The target is a bacterial toxin of the HicA family, part of a toxin–antitoxin addiction module.

Target sequence: MTAKELRHILKAKGCVEVRQNGSHLMVRCGNCPTVIPVHAGEDIGPGLLRKIERQLEPCLGKGWLK

Its site centres on a helix running from Pro46 through Gln55, together with the preceding loop around His39 and Glu42 and strand residues such as His24 and Pro37. The binder is an antibody Fv.

Starting design: VH: QVQLVQSGAEVKKPGASVKVSCKASGYTFTDHDIHWVRQAPGQGLEWMGYIMIKVGLAKYHQNFKDRVTMTRDTSISTAYMELSRLRSDDTAVYYCARAGGDDDDSYALNYWGQGTTVTVSS VL: DIVMSQSPSSLSASVGDRVTITCKSSQSLSFPGFDVNFLAWYQQKPGKSPKLLIYWASNRASGVPDRFSGSGSGTDFTLTISSLQPEDFATYYCQQDAYSVTFGQGTKLEIK

Binder residues carry H: for the heavy chain or L: for the light chain, numbered sequentially along each, while target residues have no prefix. All structures and outcomes here are computed, and none is confirmed by experiment. Each mutant is made from, and compared with, the working design, meaning the best one so far.

Q: Choose one label for L:Gln27Met with L:Phe38Leu: beneficial, detrimental, or neutral.

A: Detrimental, by a large predicted margin, so the pair is dropped. In CDR-L1, L:Phe38 lies against Gly47, Leu48 and Lys51, whereas the smaller leucine reaches only Leu48. L:Met27 gains a contact with His39, and elsewhere one heavy-chain salt bridge gives way to another. Reduced cover of the helix is a plausible cause, although the two substitutions are not separated.

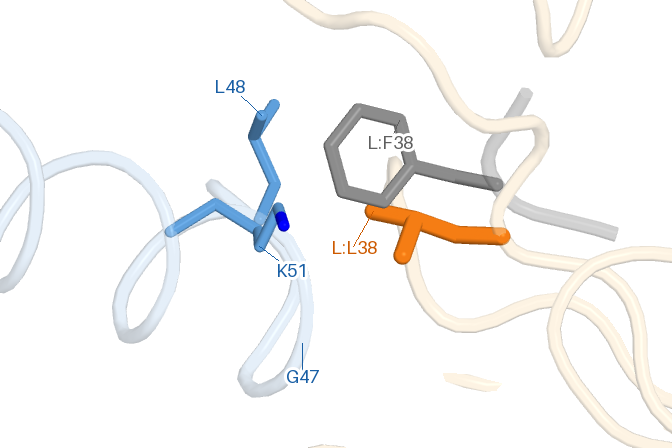
L:Phe38Leu, with the old side chain in gray, the new one in orange, and target residues Gly47, Leu48 and Lys51 in blue. Each close-up shows one of several predicted models, with close polar atoms joined by dashes; the text counts only contacts that most of the models share.

Q: Would H:Ala58Thr make the binder better?

A: Probably not; predicted binding looks unchanged, and alanine stays. Neither residue at this CDR-H2 position keeps a contact with the target. Among other shifts, H:Lys59 gains a salt bridge to Asp43 while H:Asp33 loses one to Arg50, and these may offset each other.

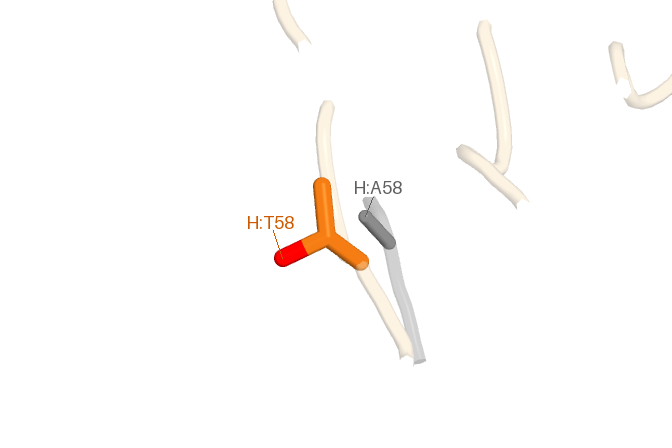
H:Ala58Thr, with no target residue near enough to draw.

Q: Does H:Gly100Ser make the binder stick better to the target?

A: Yes, it improves predicted binding and enters the working design. Neither glycine nor serine steadily touches the target from this CDR-H3 position. Further along the loop, H:Tyr107 moves from Lys51 onto Pro46 and Gly47, and H:Asp102 no longer sits near the like-charged Glu57, though H:Asp33 loses its bridge to Arg50. Serine is less flexible than glycine, so it may act indirectly by shaping the loop.

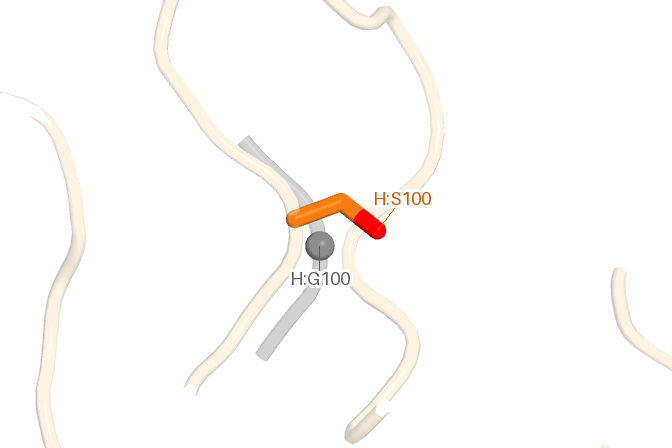
H:Gly100Ser, with no target residue within drawing range.

Q: Could L:Ser100Asp weaken the interaction with the target?

A: Unlikely; binding is expected to stay similar, and serine is retained. This CDR-L3 serine only grazes the stretch from Asp43 to Pro46. Aspartate puts a negative charge near Asp43 at no evident cost, perhaps because water screens the repulsion.

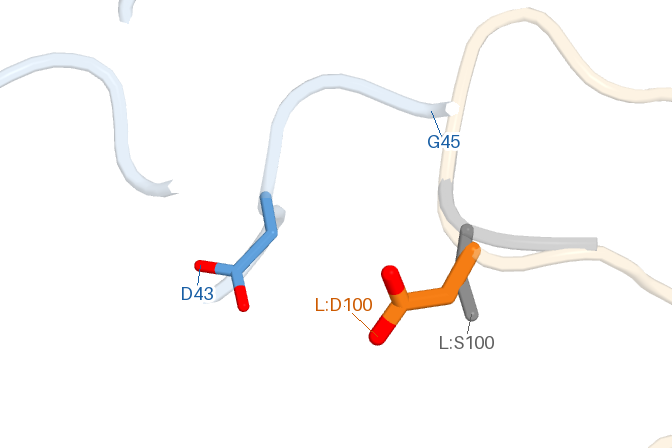
L:Ser100Asp beside target residues Asp43 and Gly45.

Q: Say what L:Val36Ile does to the interaction with the target.

A: It loosens the modelled interaction, so valine stays. Both side chains rest against Lys51 from CDR-L1. The extra methyl group may be awkward to accommodate, but the contacts do not explain the loss.

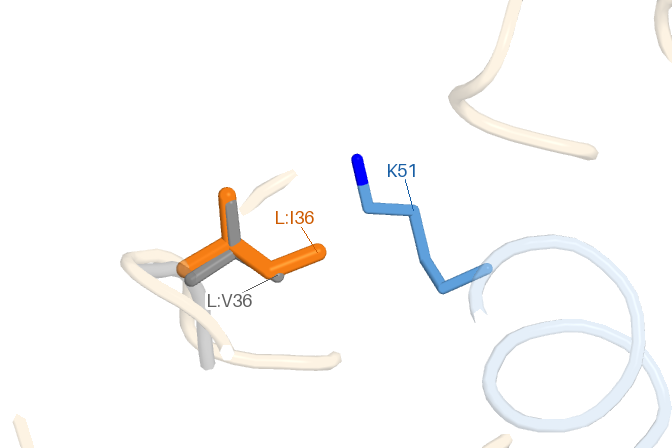
L:Val36Ile beside target residue Lys51.

Q: State whether H:Met52Leu with L:Phe31Gly is favourable or unfavourable for binding.

A: Strongly unfavourable in the prediction, and neither is kept. The L:Phe31 ring in CDR-L1 spans His24, Pro37 and Leu48, and glycine loses all of these contacts. In CDR-H2, H:Met52Leu merely exchanges a faint touch on Leu49 for one on Lys66. Removing the ring from a largely nonpolar patch is the likelier cause, though it is not tested alone.

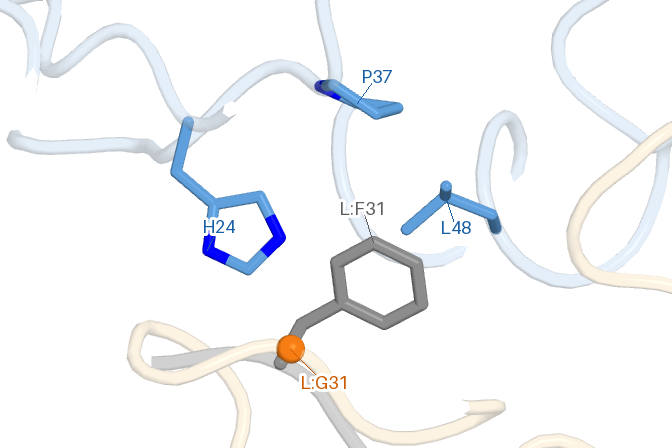
L:Phe31Gly with target residues His24, Pro37 and Leu48.

Q: Is L:Asp97His with L:Tyr99Lys best labelled beneficial, detrimental, or neutral?

A: Detrimental; predicted binding falls sharply and the pair is discarded. In CDR-L3, L:Asp97 forms backbone-to-backbone hydrogen bonds with Gly47 and Leu48, and histidine keeps only the one to Gly47. L:Tyr99 leans on Glu42, which lysine only brushes despite its opposite charge. H:His35 also leaves Pro46, and new contacts elsewhere do not compensate. The pair may disturb the fit around the first turn of the helix.

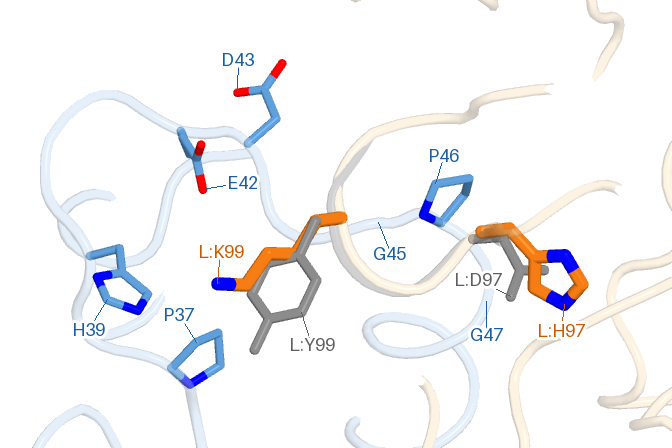
L:Asp97His and L:Tyr99Lys with target residues including Glu42, Pro46 and Gly47.

Q: Would H:Tyr50Ile make the binder better?

A: Probably not; it looks worse in the model, so tyrosine remains. This CDR-H2 ring sits against Pro46, which isoleucine hardly reaches. Elsewhere, a contact with Lys66 is lost and one with Arg54 appears. Aromatic faces pair well with proline rings, which probably explains the preference.

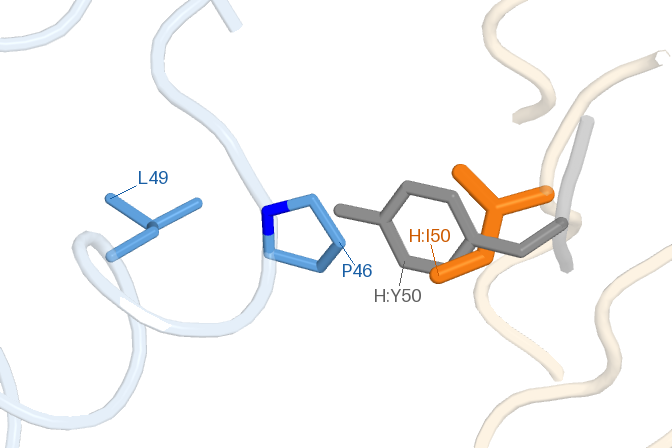
H:Tyr50Ile with target residues Pro46 and Leu49.

Q: In your view, does L:Phe34Met help the binder stick to the target?

A: Yes, computed binding improves, and methionine joins the working design. It preserves this CDR-L1 position's contacts with Leu48, Lys51 and Gln55 but gives up Ile52. Meanwhile L:Tyr99 gains Pro37 and L:Trp56 loses Lys51. A flexible nonpolar chain may follow the helix surface more comfortably than a rigid ring, although the contacts alone do not establish why it helps.

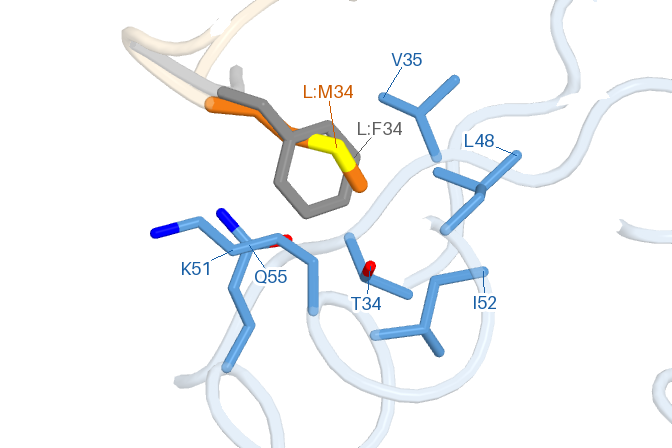
L:Phe34Met with target residues including Leu48, Lys51, Ile52 and Gln55.

Q: Could H:Gly101Tyr with L:Gln27Arg weaken the interaction?

A: Unlikely; the pair is predicted to strengthen it, and both are carried forward. In CDR-H3, tyrosine lies against Arg50, replacing a hydrogen bond from the glycine backbone, while H:Asp102 loses its links to Arg50 and Arg54. In CDR-L1, glutamine's hydrogen bond to His39 gives way to an arginine that rests on His39 and forms a salt bridge with Glu42. An aromatic ring suits arginine and a positive charge suits glutamate, so either or both could supply the gain.

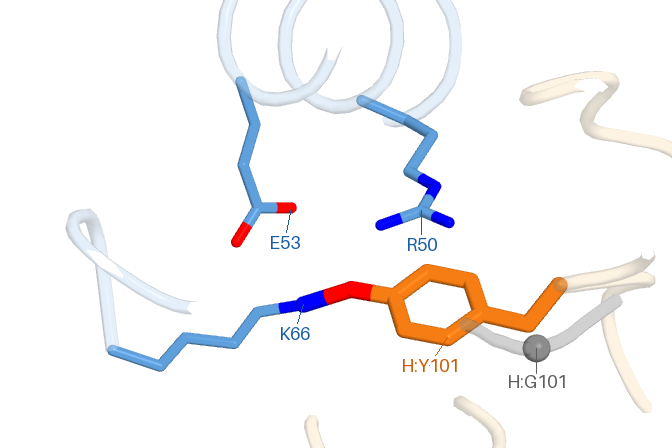
H:Gly101Tyr with target residues Arg50, Glu53 and Lys66.

Q: Say what L:Arg27Ser with L:Asp97Gln does to the interaction.

A: It greatly loosens the predicted interaction, and the working design stands. Serine loses both the His39 contact and the Glu42 salt bridge. L:Gln97 retains the backbone bonds to Gly47 and Leu48 and even adds a hydrogen bond to Gly47. The visible losses point to the arginine, but a cost from replacing L:Asp97 cannot be excluded.

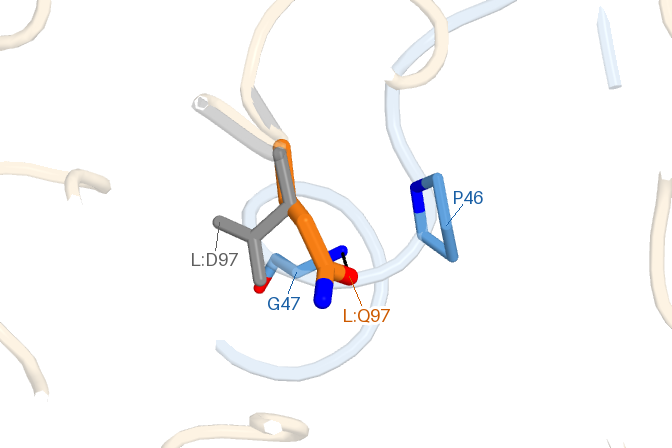
L:Asp97Gln with target residues Pro46 and Gly47.

Q: State whether H:Lys59Met with L:Ala98Ser is favourable or unfavourable.

A: Unfavourable for modelled binding, so both are set aside. In CDR-H2, H:Lys59 skims Met1, Glu5 and Asp43, whereas methionine settles against Asp43. In CDR-L3, serine keeps alanine's backbone bond to Gly45 and adds contact with Leu48. The new contacts may be poorly matched: a nonpolar chain replaces a positive one beside an acid, and a hydroxyl arrives near a leucine.

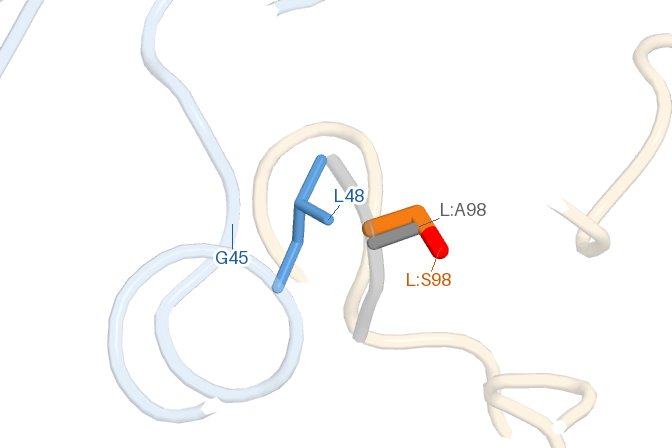
L:Ala98Ser with target residues Gly45 and Leu48.

Q: Choose one label for H:Tyr107Ala with L:Phe38Leu: beneficial, detrimental, or neutral.

A: Detrimental in the prediction, and both rings stay. H:Tyr107 in CDR-H3 covers Pro46, Gly47 and Arg50, while alanine scarcely reaches the first two. L:Leu38 holds Gly47 and Leu48 but loses Lys51, which L:Val36 picks up. Thinner packing on the helix probably matters. Both mutants containing L:Phe38Leu fare worse, though neither isolates it.

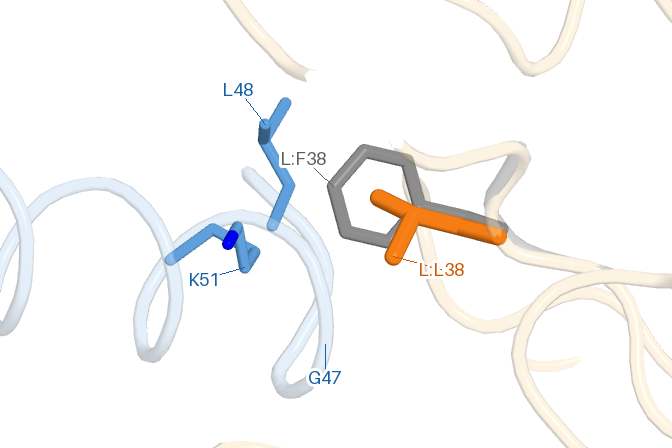
L:Phe38Leu with target residues Gly47, Leu48 and Lys51.

Q: Would H:Asp105Gln make the binder better?

A: Probably not; computed binding is about the same, so aspartate is kept. This CDR-H3 residue forms a salt bridge with Lys51 and touches Arg54, and glutamine does neither. The bridge may be worth little, or a new contact between H:Met52 and Lys66 may compensate.

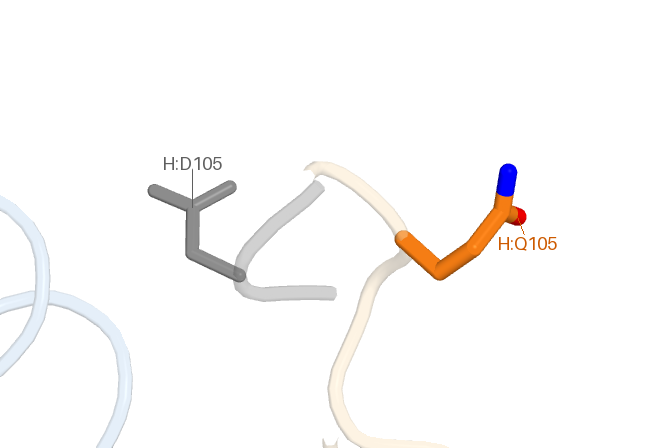
H:Asp105Gln, with the old binder laid onto the new pose and no target residue near enough to draw.

Q: Does H:Tyr101Phe with H:Asp102Ser make the binder stick better?

A: No, predicted binding stays roughly where it is, and the pair is not adopted. Phenylalanine lies against Arg50 as tyrosine does, suggesting that the hydroxyl is dispensable. Next to it in CDR-H3, H:Asp102 has no lasting contact, and serine only grazes Arg50 and Arg54.

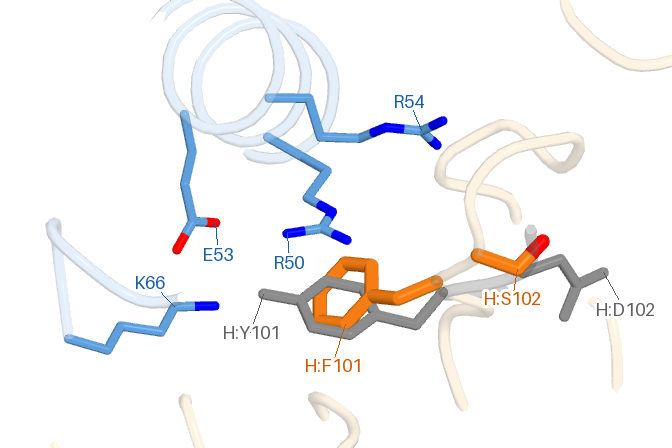
H:Tyr101Phe and H:Asp102Ser with target residues Arg50, Glu53, Arg54 and Lys66.

The best design overall carries H:Gly100Ser, H:Gly101Tyr, L:Gln27Arg and L:Phe34Met. It is predicted to bind far better than the start, with a confidently modelled interface.

Final design: VH: QVQLVQSGAEVKKPGASVKVSCKASGYTFTDHDIHWVRQAPGQGLEWMGYIMIKVGLAKYHQNFKDRVTMTRDTSISTAYMELSRLRSDDTAVYYCARASYDDDDSYALNYWGQGTTVTVSS VL: DIVMSQSPSSLSASVGDRVTITCKSSRSLSFPGMDVNFLAWYQQKPGKSPKLLIYWASNRASGVPDRFSGSGSGTDFTLTISSLQPEDFATYYCQQDAYSVTFGQGTKLEIK

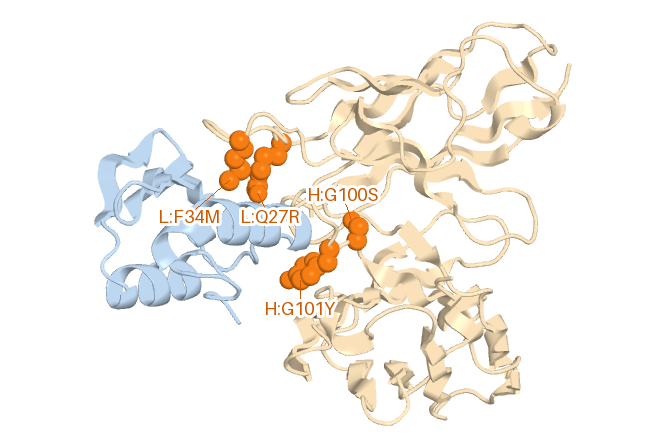
The whole final complex, with the target in pale blue, the binder in pale orange, and side chains that differ from the start as orange spheres.

The predictions favour a binder that surrounds the start of the target helix with aromatic rings: H:Tyr50 on Pro46, H:Tyr107 across Pro46, Gly47 and Arg50, L:Phe38 across Gly47, Leu48 and Lys51, and L:Phe31 between Leu48 and the strands. L:Asp97 and L:Ala98 add backbone hydrogen bonds to Gly45, Gly47 and Leu48. Around this core, the models prefer a flexible methionine at L:34 and serine over glycine at H:100. As a pair, they also favour a ring at H:101 against Arg50 and an arginine at L:27 reaching Glu42.

The changes to avoid, several of them judged only in pairs, are shrinking the core rings, enlarging L:Val36, replacing L:Asp97 or L:Arg27, and adding contacts that mismatch polar and nonpolar groups. Charge changes at L:100, H:102 and H:105 make little predicted difference, so a close fit around Pro46 to Leu48 appears to be the first priority.